Client: The target is a DNA-binding XRE family transcriptional regulator from Bacillales.

Target sequence: MSLGSTISKKRKSLKLSQEYVAEQLGVSRQAVSKWEKNQSEPSTLNLIKLADLFDSDIGELVSPSDNAEEQKDAKTQLDRGQKDIKM

Starting minibinder: PSEFMSEEERMERMIRREARMRARRARRRARRENGGPMTRRERRDLYQDFAEYLQDNKGFSDSQLLRALRIAMAIVKELQ

Consultant: The structures and outcomes here are a model's predictions, plausible but unconfirmed by experiment.

Client: The first trial changes the binder with M73N. What happens?

Consultant: The predicted effect is strongly negative. Met73, in the binder's third helix, rests against target Ile58 and Val62. With asparagine, the model finds no reliable binding arrangement, perhaps because a short polar amide covers that hydrophobic patch poorly.

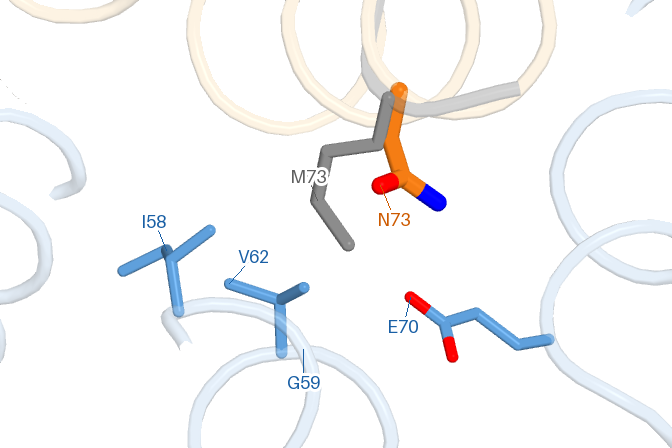
M73N overlaid on the baseline pose, with the old side chain gray, the new one orange, and target residues including Ile58 and Val62 blue. Only one of the repeated predictions is pictured each time, with dashes for its possible hydrogen bonds; the text counts only contacts that most of the models share.

Client: What about L66E, in the same helix?

Consultant: That design is far less likely to bind, by the model. Leu66 touches target Val62, and its backbone hydrogen-bonds to target Thr44. The variant cannot be placed with confidence; partly burying a charge here is probably costly.

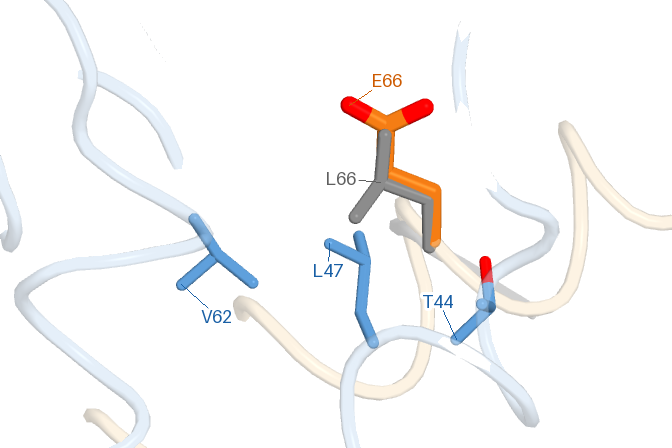
L66E overlaid on the baseline pose, near target Thr44, Leu47 and Val62.

Client: And L69F/M73F?

Consultant: The predicted effect is again strongly negative. Binder Leu69 meets target Thr44 and Ile48, next to the patch Met73 covers. With two phenylalanines, no dependable pose emerges. The rings may be too bulky, though neither change can be blamed individually.

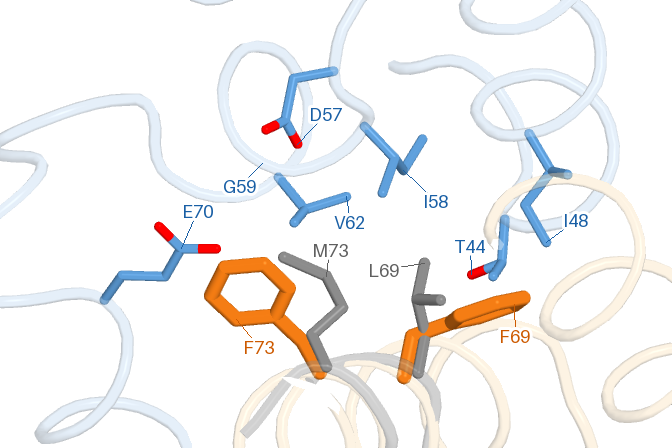
L69F/M73F overlaid on the baseline pose, near target Thr44, Ile48, Ile58 and Val62.

Client: How does Q55E fare, in the second helix?

Consultant: By the model, it is much less likely to bind. Gln55 only grazes target Leu45, yet glutamate leaves the binder's placement uncertain. So faint a contact doesn't explain the loss.

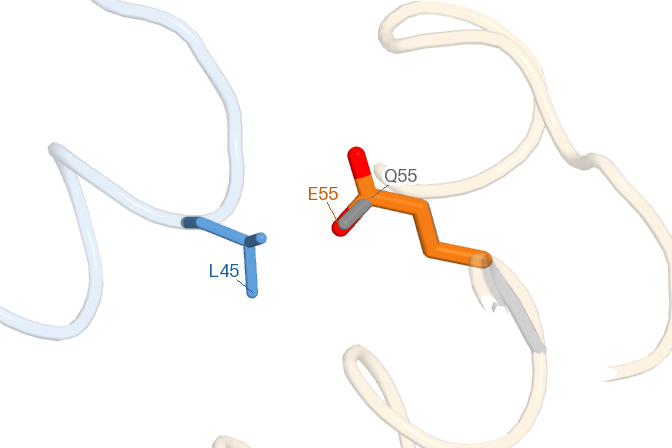
Q55E overlaid on the baseline pose, near target Leu45.

Client: And Q55V?

Consultant: This also has a large negative predicted effect, with no trustworthy pose. Since uncharged valine suffers too, charge alone cannot account for both results. The starting design remains the baseline.

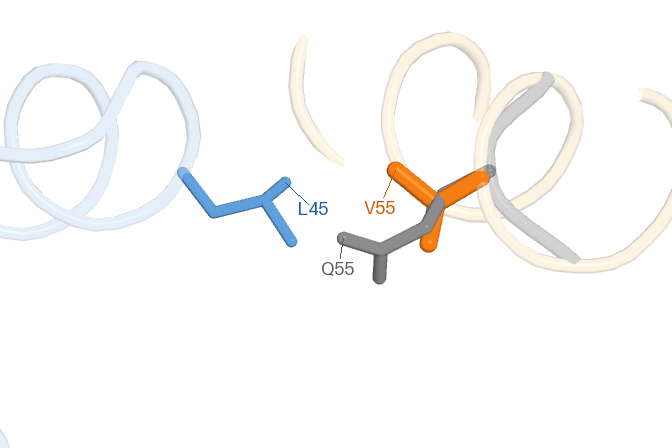
Q55V overlaid on the baseline pose, near target Leu45.

Client: What does R41K/R70K do?

Consultant: The predicted effect is positive, and both changes enter the baseline. In the second helix, Arg41 has no lasting partner, whereas Lys41 forms a salt bridge with target Asp52. In the third, Lys70 leans on target Val62, replacing Arg70's hydrogen bond to that residue's backbone.

The binder shifts, and its Arg43 pairs with target Asp57, while its Arg40 and Leu66 lose packing against target Asp55 and Val62, respectively. Better charge pairing may explain the gain, but the trial isolates neither change.

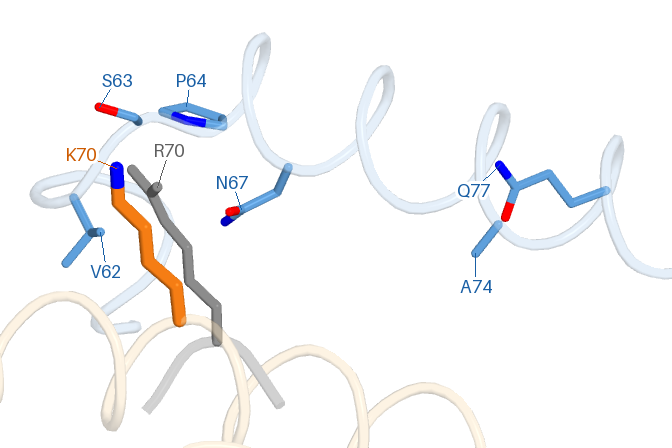
R70K with target residues including Val62, Ser63 and Pro64.

Client: What about A51I?

Consultant: The design is more likely to bind, by the model, and becomes the baseline. Binder Ala51, in the second helix, scarcely reaches target Leu45 and Ile48; isoleucine nestles against both, plus Thr44. As the pose adjusts, binder Glu52 meets target Leu45, and binder Asp62 adds packing against target Thr44. The larger hydrophobic side chain probably fills space that alanine leaves empty.

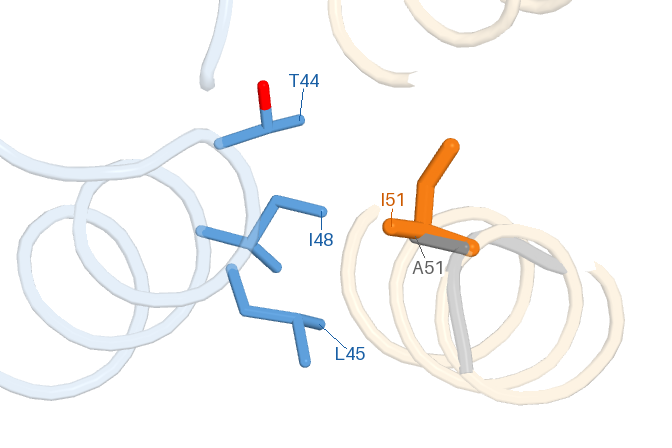
A51I near target Thr44, Leu45 and Ile48, with the old binder overlaid on the new pose.

Client: How does L66M compare?

Consultant: The predicted effect is neutral, so Leu66 stays. Methionine keeps the backbone hydrogen bond to target Thr44 and adds packing there, but binder Met73 loses target Val62. These differences may cancel.

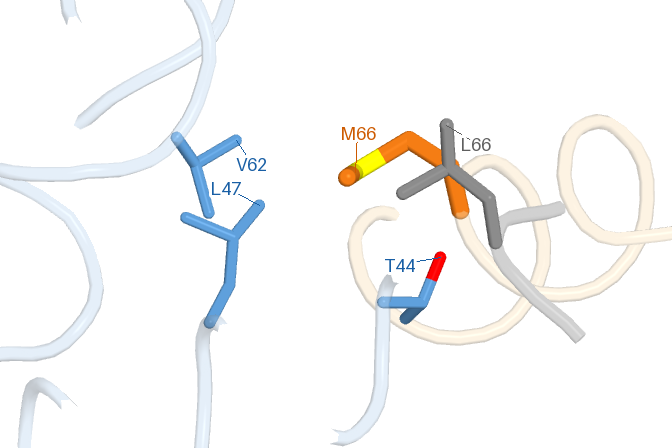
L66M near target Thr44, Leu47 and Val62.

Client: And F4G/Q48I?

Consultant: Here the predicted effect is negative. Binder position 4, in a loop, has no stable target contact either way. In the second helix, Gln48 skims target Leu45 and Ile48, and its replacement presses on the latter. Despite some new packing elsewhere, binder Ile51 loses target Ile48, binder Arg40 loses target Asp57, and binder Arg44 loses its salt bridge to target Asp55.

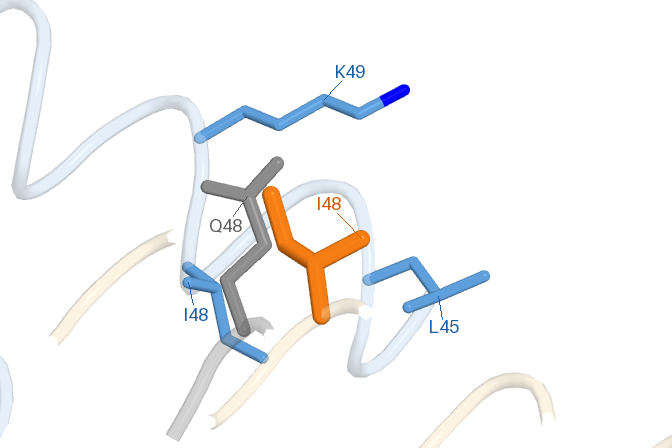
Q48I near target Leu45, Ile48 and Lys49.

Client: What does Q48I do alone?

Consultant: It too is less likely to bind than the baseline, by the model, so the loss doesn't require F4G. Isoleucine again meets target Ile48, but binder Arg40 and Arg44 lose the same contacts, and Arg44 also leaves target Ala51. The local gain seems to pull the binder out of register with the acidic patch. Gln48 stays.

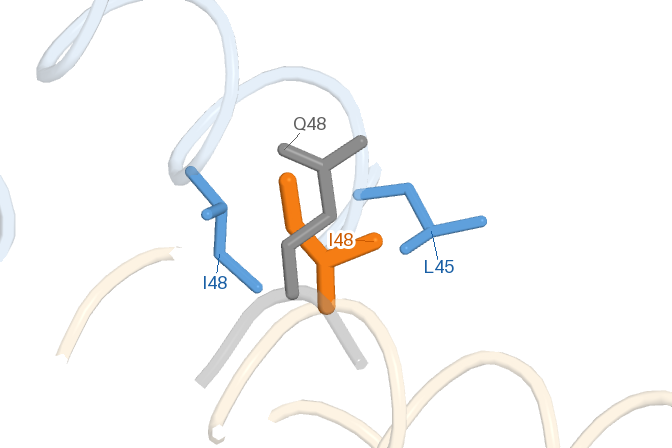
Q48I near target Leu45 and Ile48.

Client: What about E12L, in the first helix?

Consultant: The prediction is essentially unchanged. Glu12 only brushes target Met87, and leucine finds no regular partner. Binder Asp62 loses its packing against target Thr44, apparently at little cost. The baseline stands.

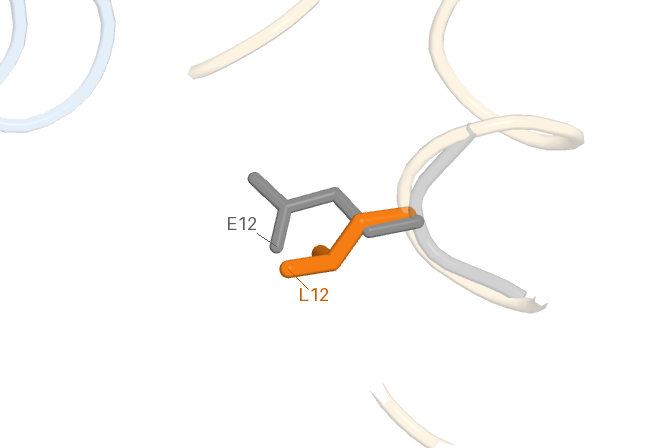
E12L, with the old binder overlaid on the new pose and no target residue nearby.

Client: And E8F?

Consultant: By the model, it is about as likely to bind, and it isn't kept. The pose moves, but neither side chain at this first-helix position engages the target consistently.

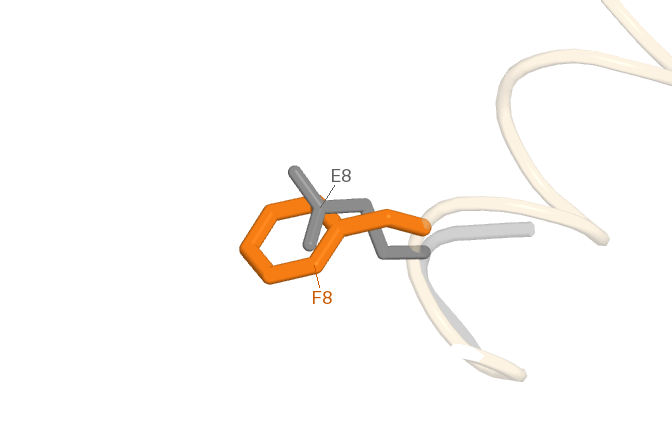
E8F, with the old binder overlaid on the new pose and no target residue in range.

Client: What comes of R31K/E78M?

Consultant: The predicted effect is neutral, leaving the baseline in place. First-helix position 31 has no persistent contact before or after. In the third helix, methionine gives up Glu78's contact with target Gln82, and binder Asp62 loses packing against target Thr44. Neither contact seems essential.

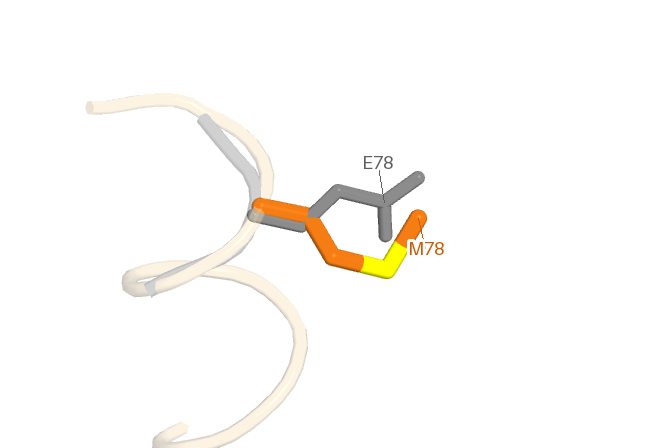
E78M, with the old binder overlaid on the new pose and no target residue close by.

Client: How about L65G/K77I, both in the third helix?

Consultant: That pair is far less likely to bind, by the model. Leu65 lies against target Thr44, which glycine hardly reaches; position 77 holds no steady contact either way. Binder Arg40 and Arg44 also rearrange their packing. Lost contact and glycine's tendency to loosen helices make L65G the likelier cause, though it isn't tested alone.

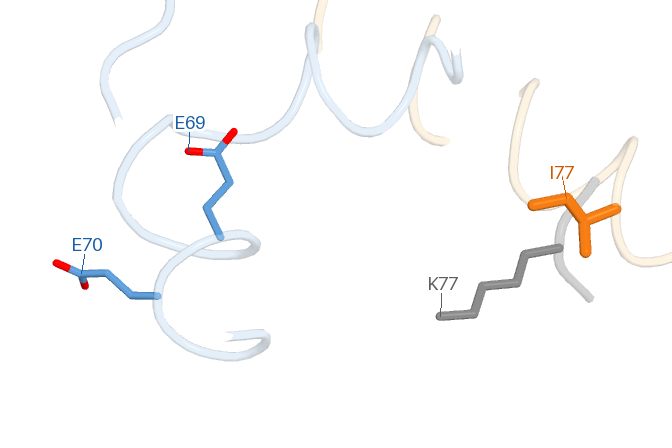
K77I with target Glu69 and Glu70.

Client: What happens with D62H?

Consultant: The predicted effect is strongly negative. Asp62, in the third helix, sits against target Ser43 and Thr44, hydrogen-bonding to both the backbone and side chain of Thr44. Histidine retains only the Ser43 contact, and binder Arg44 loses its salt bridge to target Asp55. The ring presumably cannot reproduce the small carboxylate's bonding geometry.

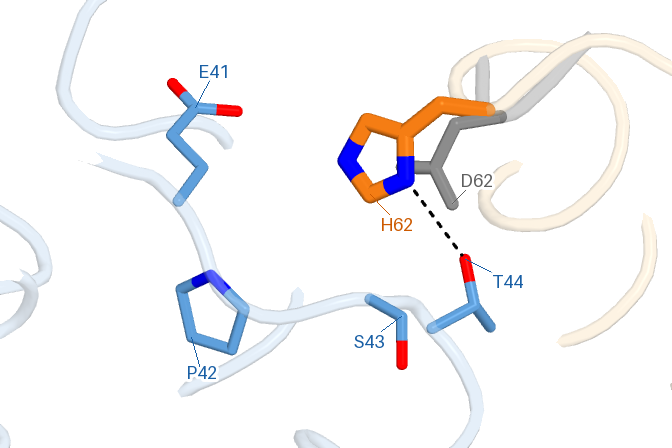
D62H near target Ser43 and Thr44, with the old binder overlaid on the new pose.

Client: And N34H?

Consultant: It makes no appreciable predicted difference, so Asn34 stays. Neither residue at this first-helix site keeps contact with the target.

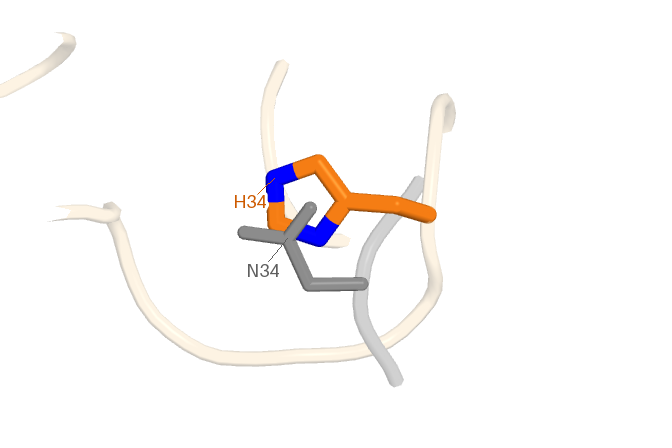
N34H, with no target residue near enough to show.

Client: What about Y47F/L66V?

Consultant: The design is much less likely to bind, by the model, and has no convincing pose. In the baseline, second-helix Tyr47 lies against target Ile58, and Leu66's backbone bonds to target Thr44. The missing hydroxyl could matter, as could valine's poorer fit in a helix; the trial cannot separate them.

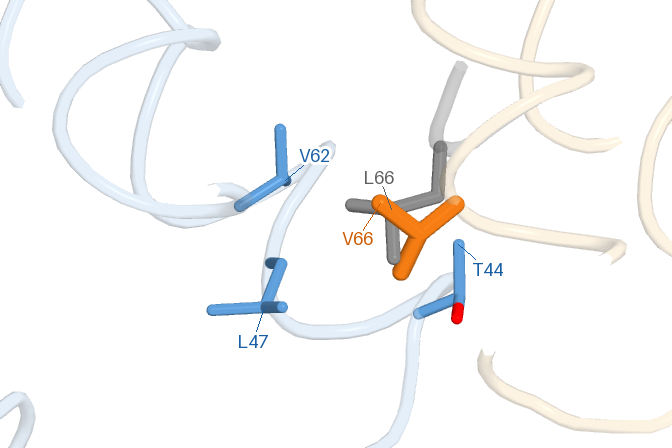
L66V near target Thr44, Leu47 and Val62.

Client: Which design comes out best overall?

Consultant: The one carrying R41K/A51I/R70K, which by the model is far more likely to bind than the start.

Its sequence: PSEFMSEEERMERMIRREARMRARRARRRARRENGGPMTRKERRDLYQDFIEYLQDNKGFSDSQLLRALKIAMAIVKELQ

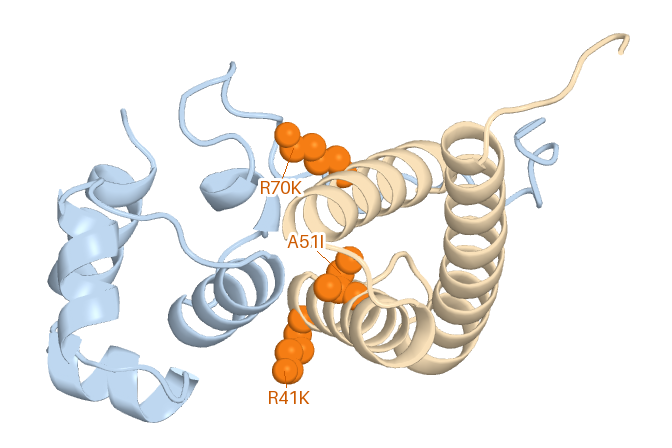
The final complex, with the target pale blue, the binder pale orange, and the R41K/A51I/R70K side chains as orange spheres.

Client: So what does this target want from a binder?

Consultant: The predictions favor an interface carried by the binder's second and third helices. Positive side chains, Arg40, Arg43 and Arg44, face the target's acidic Asp52, Asp55 and Asp57, and lysines at binder positions 41 and 70 are favored as a pair. Binder Asp62 supplies a compact hydrogen-bond acceptor for target Thr44.

Hydrophobic packing does the rest. Binder Ile51, Leu65 and Leu69 cover the target's Thr44, Leu45 and Ile48 surface, while binder Tyr47 and Met73 cover its Ile58 and Val62 patch.

In the binder, the predictions disfavor asparagine at 73, glutamate at 66, histidine at 62, isoleucine at 48, and glutamate or valine at 55, along with the pairs L69F/M73F, L65G/K77I and Y47F/L66V. The first-helix changes tried offer little. Added packing appears useful only when the surrounding contacts survive.